Target, the HTH-type transcriptional repressor NsrR from Mycobacteroides franklinii: MQLTRFTDLGLRIVMRLAVEGPNAQLHTGDLAAQLCVSYTHATKVVARLSEIGAIESARGRHGGVCITRDGLDRRVGSLARKLERGDEVIDCDGDPPCPLRQSCRLRDALHSAQEAFFTHLDQWTVAEIARPAMERK

Starting antibody Fv: VH: QVQLKESGPGLVAPSQSLSITCTVSGFSLTDYEVHWVRQPPGKGLEWLGVIGRYGTIFYNSALMSRVSISKDNSKSQVFLKMKSLQTDDTAMYYCARLSSNTTNPEYRMGYWGQGTSVTVSS VL: QAVVTQESALTTSPGETVTLTCRSSTGAVTDREYANWVQEKPDHLFTGLIGGTSERTPGVPARFSGSLIGDKAALTITGAQTEDEAIYFCALASPYTSVFGGGTKLTVL

Backbone model:
């Protein structure tokens, strides 16, 4: 199982903001530089995280982005699911059709494995993974 | 209809522990955060902490060594525990649903319990 | 830690408009602080009035409105009534905490 680069970046942005502490806000350009991605890629991920409600703009347009309370409370698997766009590990409904489409058992097994991955990540909230930095006082 | 109701011990001896239960109805604890707040006699409101809909807890930093919040979603109950009580912990204790940082207008509405009186005295 | 400041007391008369304010020590109050206004009447009766800066809780009279004025959250009572004599608290939220102001005692003469 591989997360997309988009999802990986989204999780890293959220964790970075959570670890930075109570008043953390970071500009998208700084995030892009620190995570070694293009500014355009970072802005797309930031927009998606904002749409999800995990982050928001700090003090309107003059600030960077910061994590929300809902973002800190968010289950990691739930966040990862929303950042991943696909429903299945294999696209059996493509054109041309996947040759494994007639095998319901393989499709079901791979779907279940994908759900097990996200369900395992749902053991933690964002805040719980970031806890050592949040509890340093 | 949204309701919150606190149930606590009334009288507690100094140095002992406090347990208060907030029973909610008209909403699910999986959808809303619940706050704990207290008011000492003749004084203002002091925020104690919040438990999020997914279970993350944030405490008033001044009290976090003594305060513990938990919940049972299936029983619609939120719990406040507080240890090492002193006489200045005498207060009305409230659970409340305060506005959250979501965009849904329903999540912005505040609802308060009746409160439960806790007196710390020998 | 943020300190939330309110006027300690205000006096108004029936029919007048009065505005209570709520200021943060950490900077301007915006919609992101999700200002809550709550009314305390005798017998420790707390009624939520406004949440999320401006959203009136069902059943709260229309004379109560919430807004941002300058760098502060504001509660405006348009056409105050004698029954509005109470203590009014605001709360401001951040991702990690919520903080109550000291409360404003409103007297309606």
């Amino acid at each position: 199982m591989q997360l997309t680069r988009f999802t990986d970046l989204g999780l890293r942005i959220v964790m970075r903001l959570a670890v930075e502490g109570p008043n953390a806000q970071l500009h998208t350009g700084d995030l892009a530089a620190q995570l070694c991605v293009s500014y355009t890629h970072a802005t797309k991920v930031v927009a998606r995280l904002s749409e999800i409600g995990a982050i928001e703009s700090a003090r309107g347009r003059h600030g960077g982005v910061c994590i929300t309370r809902d973002g800190l409370d968010r289950r990691v698997g739930s966040l990862a699911r929303k950042l991943e766009r696909g429903d299945e590990v294999i696209d059996c409904d493509g054109d041309p059709p996947c040759p494994l489409r007639q095998s319901c058992r393989l499709r079901d097994a791979l779907h279940s494995a994908q759900e097990a991955f996200f369900t395992h990540l749902d053991q933690w909230t964002v805040a719980e993974i970031a806890r050592p930095a949040m509890e340093r006082k | 209809q949204v309701q919150l109701k606190e149930s606590g011990p009334g009288l507690v001896a100094p140095s002992q522990s406090l347990s208060i239960t907030c029973t909610v109805s008209g909403f699910s604890l999986t959808d809303y955060e619940v706050h704990w707040v207290r008011q000492p006699p003749g004084k203002g409101l002091e925020w104690l902490g919040v438990i999020g809909r997914y279970g993350t807890i944030f405490y008033n930093s001044a009290l976090m060594s003594r305060v513990s919040i938990s919940k049972d979603n299936s029983k619609s109950q939120v719990f406040l525990k507080m240890k090492s009580l002193q006489t200045d912990d005498t207060a009305m204790y409230y659970c409340a649903r305060l506005s959250s940082n979501t965009t849904n207008p329903e999540y912005r509405m505040g609802y308060w319990g009746q409160g439960t009186s806790v007196t710390v005295s020998s | 830690q943020a300190v939330v400041t309110q006027e300690s007391a205000l006096t108004t008369s029936p029919g007048e408009t009065v505005t209570l304010t709520c200021r943060s020590s950490t900077g301007a109050v915006t919609d992101r602080e999700y200002a809550n206004w709550v009314q305390e009447k005798p017998d420790h009766l707390f009624t939520g009035l406004i949440g999320g800066t401006s959203e009136r809780t069902p059943g709260v009279p229309a004379r109560f409105s919430g807004s941002l004025i300058g760098d502060k959250a504001a509660l405006t009572i348009t056409g105050a009534q004698t029954e509005d004599e109470a203590i009014y608290f605001c709360a401001l939220a951040s991702p990690y905490t919520s903080v109550f102001g000291g409360g404003t005692k409103l007297t309606v003469l």

The site spans a helix bearing Arg69, Asp70, Leu72 and Asp73, the strand residue Glu56, and loops bearing Pro22, Arg59, Thr68 and Arg75. Target residues have no prefix; H: and L: mark the binder's heavy and light chains, each numbered sequentially. All structures and outcomes here are computed predictions, unverified by experiment.

Trial 1 is H:Phe58Gly in CDR-H2, where the ring rests against Arg69, Leu72 and Met134. Predicted recognition is far poorer than in the starting design, which remains the working design. No reliable binding arrangement emerges, probably because glycine leaves this greasy patch uncovered.

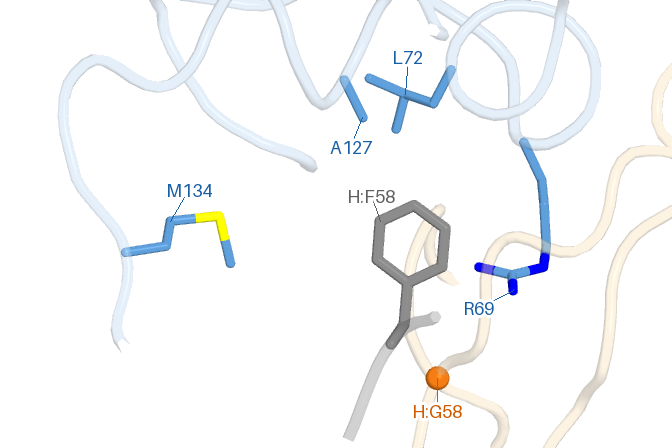
H:Phe58Gly beside Arg69, Leu72 and Met134, with the old side chain gray, the new orange and target residues blue. Dashes in these pictures mark polar contacts in a single prediction; the text counts only contacts that most of the models share.

Trial 2 is H:Tyr54Ser in CDR-H2. The tyrosine lies along Asp73, Arg74 and Arg75, making backbone hydrogen bonds to Asp73 and Arg75. The replacement strengthens predicted binding and is kept. Serine retains those bonds and adds one to the Asp73 backbone, while L:Thr30 meets Arg59. A small hydroxyl side chain seems to fit this polar spot better than a ring.

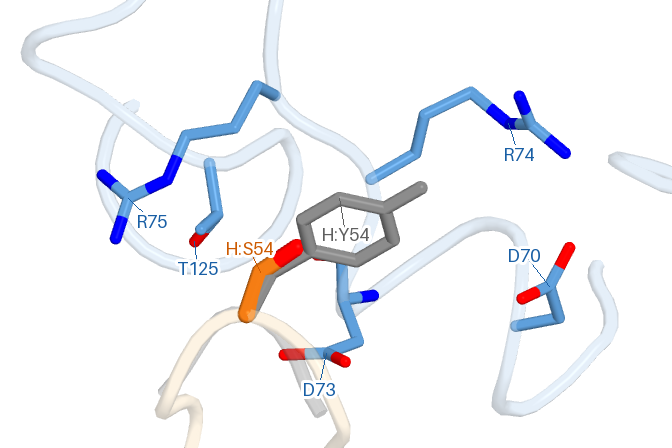
H:Tyr54Ser with Asp73, Arg74 and Arg75.

Trial 3 is L:Tyr34Phe + L:Thr97Asn. The CDR-L1 tyrosine hydrogen-bonds to Glu56; the CDR-L3 threonine grazes Arg69. The result is a predicted affinity loss, and both are dropped. L:Asn97 makes a backbone bond to Arg69, but L:Phe34 cannot bond to Glu56, and the H:Gly55–Asp73 and L:Thr30–Arg59 contacts disappear. The missing hydroxyl is a plausible but unisolated cause.

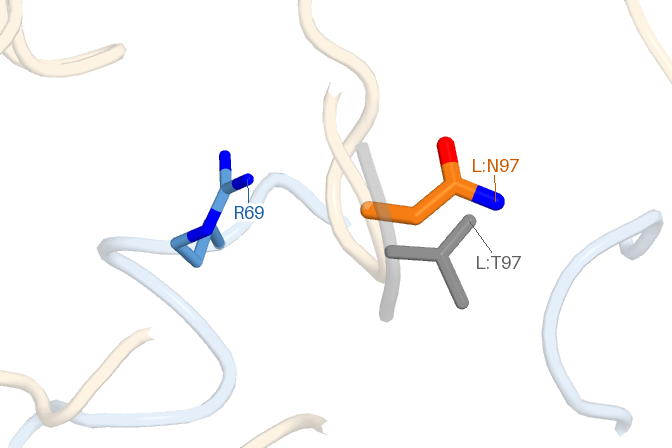
L:Thr97Asn with Arg69.

Trial 4 is L:Tyr96Asp in CDR-L3. The tyrosine contacts Gly21, Pro22 and Leu72 and bonds to the Ala18 backbone. Modelled binding surpasses that of the working design, so aspartate stays. It touches only Pro22, which L:Pro95 now also reaches. Less bulk may let the loop settle, though the contacts alone do not explain the gain.

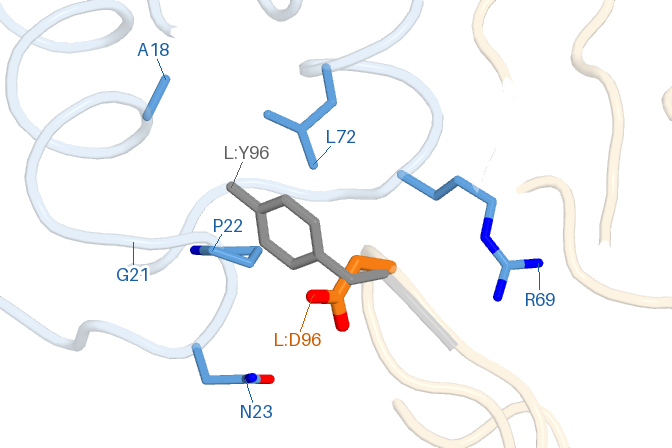
L:Tyr96Asp with Ala18, Gly21, Pro22 and Leu72.

Trial 5 is H:Thr103Leu, at a CDR-H3 position with no lasting target contact. According to the prediction, the binder becomes worse at holding the target, and threonine stays. Leucine merely brushes Gly53, which leaves the loss unexplained.

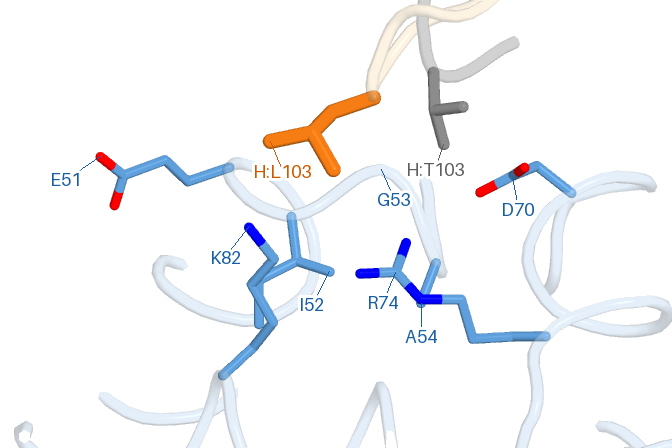
H:Thr103Leu near Ile52 and Gly53.

Trial 6 is H:Ser54Lys + H:Phe58Leu + L:Asp96Phe. The old residues engage Asp73 and Arg75, Arg69 and Leu72, and Pro22, respectively. The variant is predicted to bind far worse and is discarded. The model cannot place it reliably. Lysine near two target arginines, reduced cover over Leu72 and renewed bulk at L:96 could each contribute.

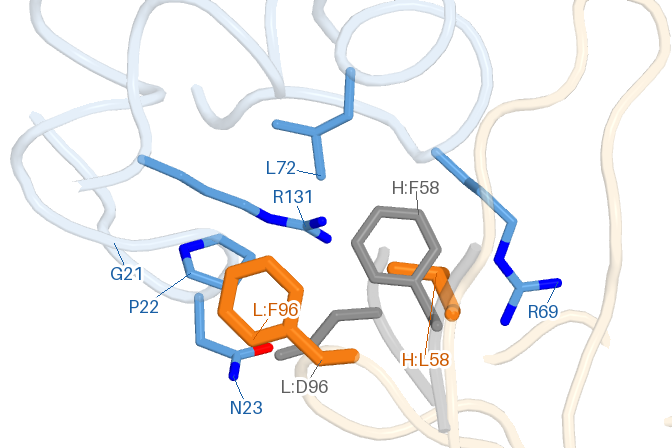
L:Asp96Phe and H:Phe58Leu with Pro22, Arg69 and Leu72, the variant laid onto the earlier design's pose.

Trial 7 is L:Pro95Trp + L:Asp96Phe in CDR-L3. Both old residues touch Pro22; the proline also meets Thr68 and makes a backbone bond to Arg69. Predicted recognition is much poorer, and the pair is rejected. Tryptophan reaches Gln25 and Cys66, and phenylalanine spreads across Pro22, Ile67 to Arg69, and Leu72. However, L:Ser94, L:Thr97 and L:Ser98 all lose their bonds to Arg69, suggesting that the rings disturb the loop's grip.

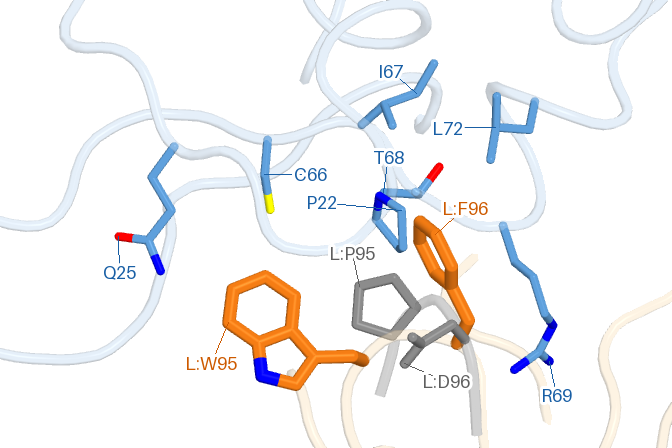
L:Pro95Trp + L:Asp96Phe with Pro22, Gln25, Cys66 and Arg69, the old binder laid onto the new pose.

Trial 8 is H:Ser54Asn + H:Thr56Gly + L:Ser98Met. H:Ser54 bonds to Asp73 and Arg75, H:Thr56 to Asp73 and Thr125, and L:Ser98 to Arg69. The set greatly weakens predicted binding and is dropped. No dependable complex is modelled, perhaps because three bonding hydroxyls vanish together.

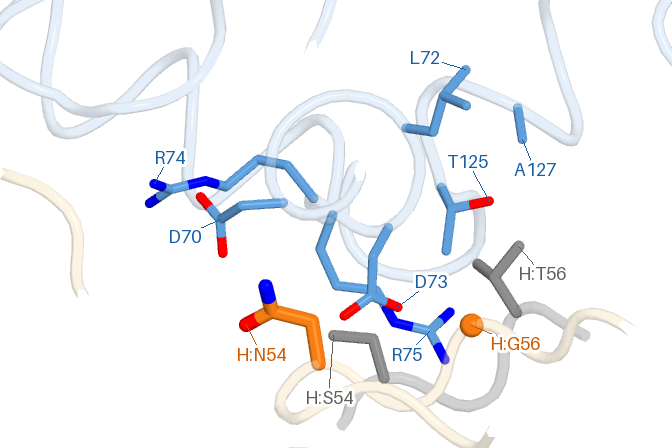
H:Ser54Asn and H:Thr56Gly with Asp73, Arg75 and Thr125.

Trial 9 is H:Thr102Ser, at a CDR-H3 position without persistent target contact. Predicted affinity is roughly at parity, and the working design stands. Serine also stays clear of the target, so the lost methyl apparently matters little.

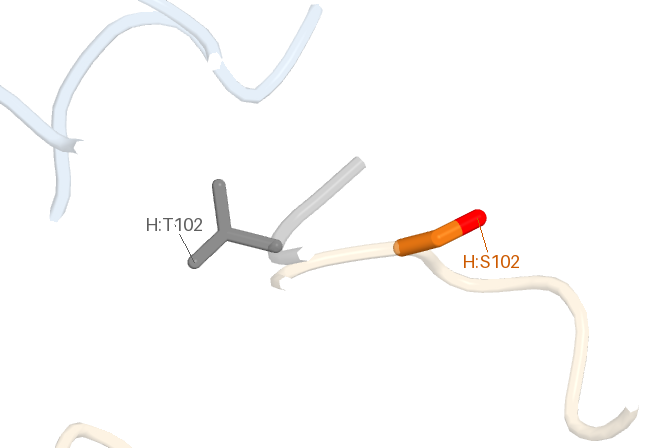
H:Thr102Ser, the old binder laid onto the new pose, with no target residue close enough to draw.

Trial 10 is H:Thr102Ser + H:Tyr107Ser; neither CDR-H3 residue steadily touches the target. Computed binding exceeds that of the working design, and both are carried forward. Neither serine makes steady contact, but H:Asn101 gains bonds to the Gly53 and Asp70 backbones, and L:Arg32 meets Cys66. Since H:Thr102Ser alone is neutral, removing the tyrosine probably helps, perhaps by letting the loop reposition.

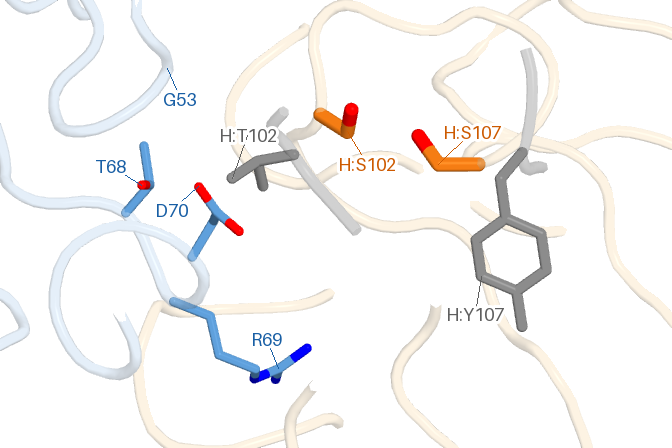
H:Thr102Ser + H:Tyr107Ser with Gly53, Thr68 and Asp70.

Trial 11 is L:Ser98Thr, where the CDR-L3 serine hydrogen-bonds to Arg69. The prediction has the binder about as good at holding the target, and serine stays. Threonine's hydroxyl preserves the bond, which likely explains the tolerance, although the H:Asn101–Asp70 and L:Arg32–Cys66 contacts lapse.

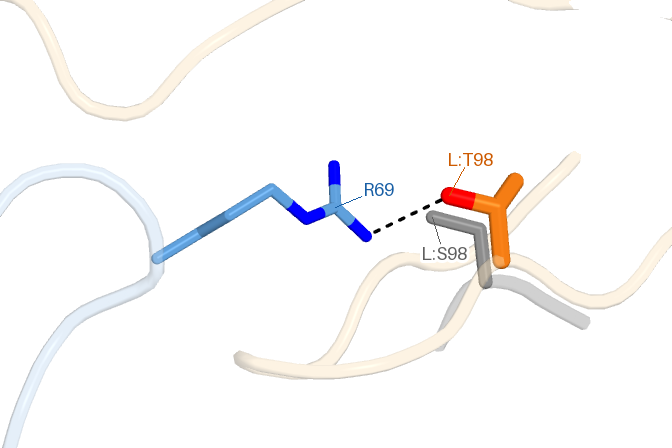
L:Ser98Thr with Arg69.

Trial 12 is H:Asn101Asp in CDR-H3. Asparagine bonds to Thr68 and the backbones of Gly53 and Asp70. The variant is expected to bind about as well and is not adopted. Aspartate sits against Thr68 and Arg69 and bonds to the Arg69 and Asp70 backbones, apparently an even trade.

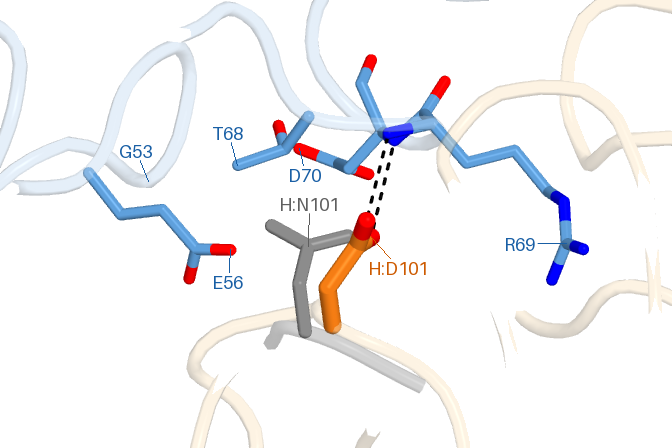
H:Asn101Asp with Gly53, Thr68, Arg69 and Asp70.

Trial 13 is L:Thr30Phe + L:Ser94Asp. The CDR-L1 threonine leans on Arg59; the CDR-L3 serine makes a backbone bond to Arg69. Predicted recognition is far poorer, and neither is kept. Phenylalanine contacts Ala58 instead, aspartate keeps the bond and meets Asn23, and H:Asn101 releases Gly53. These modest changes do not account for so large a loss.

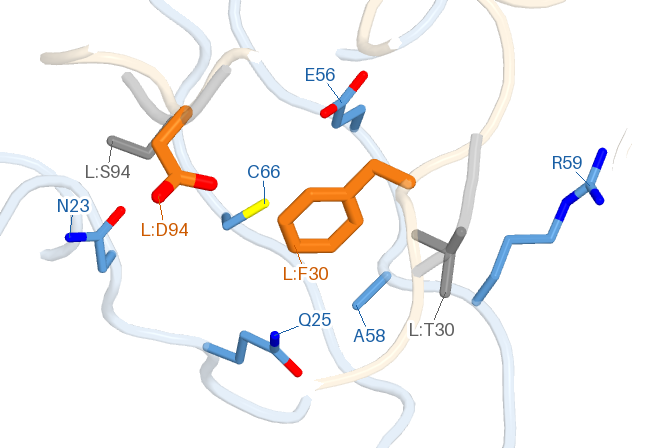
L:Thr30Phe + L:Ser94Asp with Asn23, Ala58 and Arg59.

Trial 14 is H:Thr56Ser + L:Thr30Pro + L:Asp31Glu. H:Thr56 bonds to Asp73, while in CDR-L1, L:Thr30 rests on Arg59 and L:Asp31 skims it. The combination sharply weakens predicted binding and is discarded. Serine bonds to Asp73 and Thr125, proline makes a backbone bond to Arg59, and glutamate makes only glancing contacts. The binder shifts, separating H:Phe58 from Arg69 and breaking H:Asn101's bonds to Gly53 and Thr68. A reshaped CDR-L1 may be responsible.

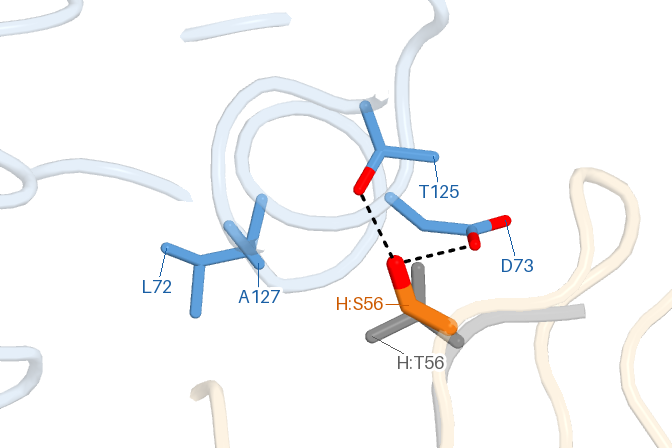
H:Thr56Ser with Asp73 and Thr125.

Trial 15 is H:Asn101Asp + L:Glu55Thr + L:Thr97Ser. H:Asn101 bonds to Gly53, Thr68 and Asp70, L:Glu55 in CDR-L2 has no stable contact, and L:Thr97 makes a backbone bond to Arg69. The result is a predicted affinity gain, and all three are kept. Aspartate repeats its trial 12 contacts, L:Thr55 stays off the target, and L:Ser97 retains the Arg69 bond while L:Pro95 loses its own. As H:Asn101Asp alone is neutral, the gain presumably involves the light-chain replacements, though the contacts do not show how.

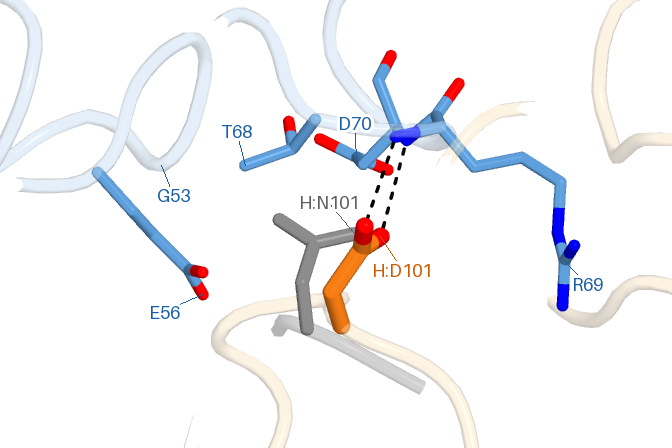
H:Asn101Asp with Thr68, Arg69 and Asp70.

The best design carries H:Tyr54Ser + H:Asn101Asp + H:Thr102Ser + H:Tyr107Ser + L:Glu55Thr + L:Tyr96Asp + L:Thr97Ser and is predicted to bind far better than the start, with a confidently modelled interface.

Final sequence: VH: QVQLKESGPGLVAPSQSLSITCTVSGFSLTDYEVHWVRQPPGKGLEWLGVIGRSGTIFYNSALMSRVSISKDNSKSQVFLKMKSLQTDDTAMYYCARLSSDSTNPESRMGYWGQGTSVTVSS VL: QAVVTQESALTTSPGETVTLTCRSSTGAVTDREYANWVQEKPDHLFTGLIGGTSTRTPGVPARFSGSLIGDKAALTITGAQTEDEAIYFCALASPDSSVFGGGTKLTVL

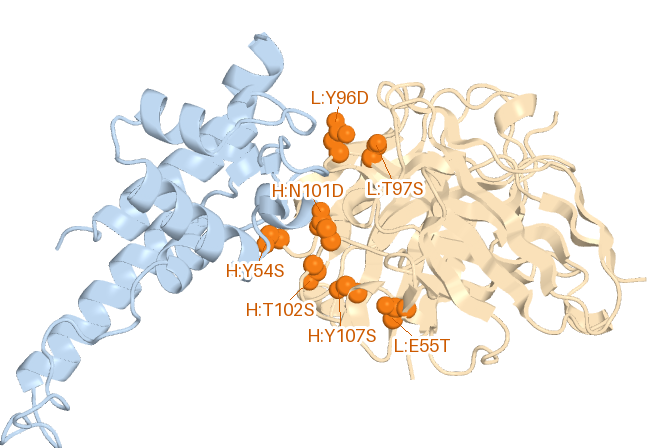
The final complex, target pale blue and binder pale orange, with side chains that differ from the start as orange spheres.

The predictions favor a binder that surrounds Arg69, with a salt bridge from H:Glu33, nonpolar cover from H:Val50 and H:Phe58, backbone bonds from L:94 and L:97, and a hydroxyl at L:98. Asp73 suits the small residues H:Ser54, H:Gly55 and H:Thr56, while H:Arg53 pairs with Asp70. Glu56 takes a hydroxyl from L:Tyr34 and a positive charge from L:Arg32. Either asparagine or aspartate serves at H:101, and smaller polar residues are preferred over tyrosine at H:54, L:96 and probably H:107.

The predictions argue against stripping the ring from H:58 or placing leucine at H:103. On the weaker evidence of combined replacements, they also discourage aromatic bulk at L:95 and L:96, removing bonding hydroxyls, and phenylalanine or proline at L:30.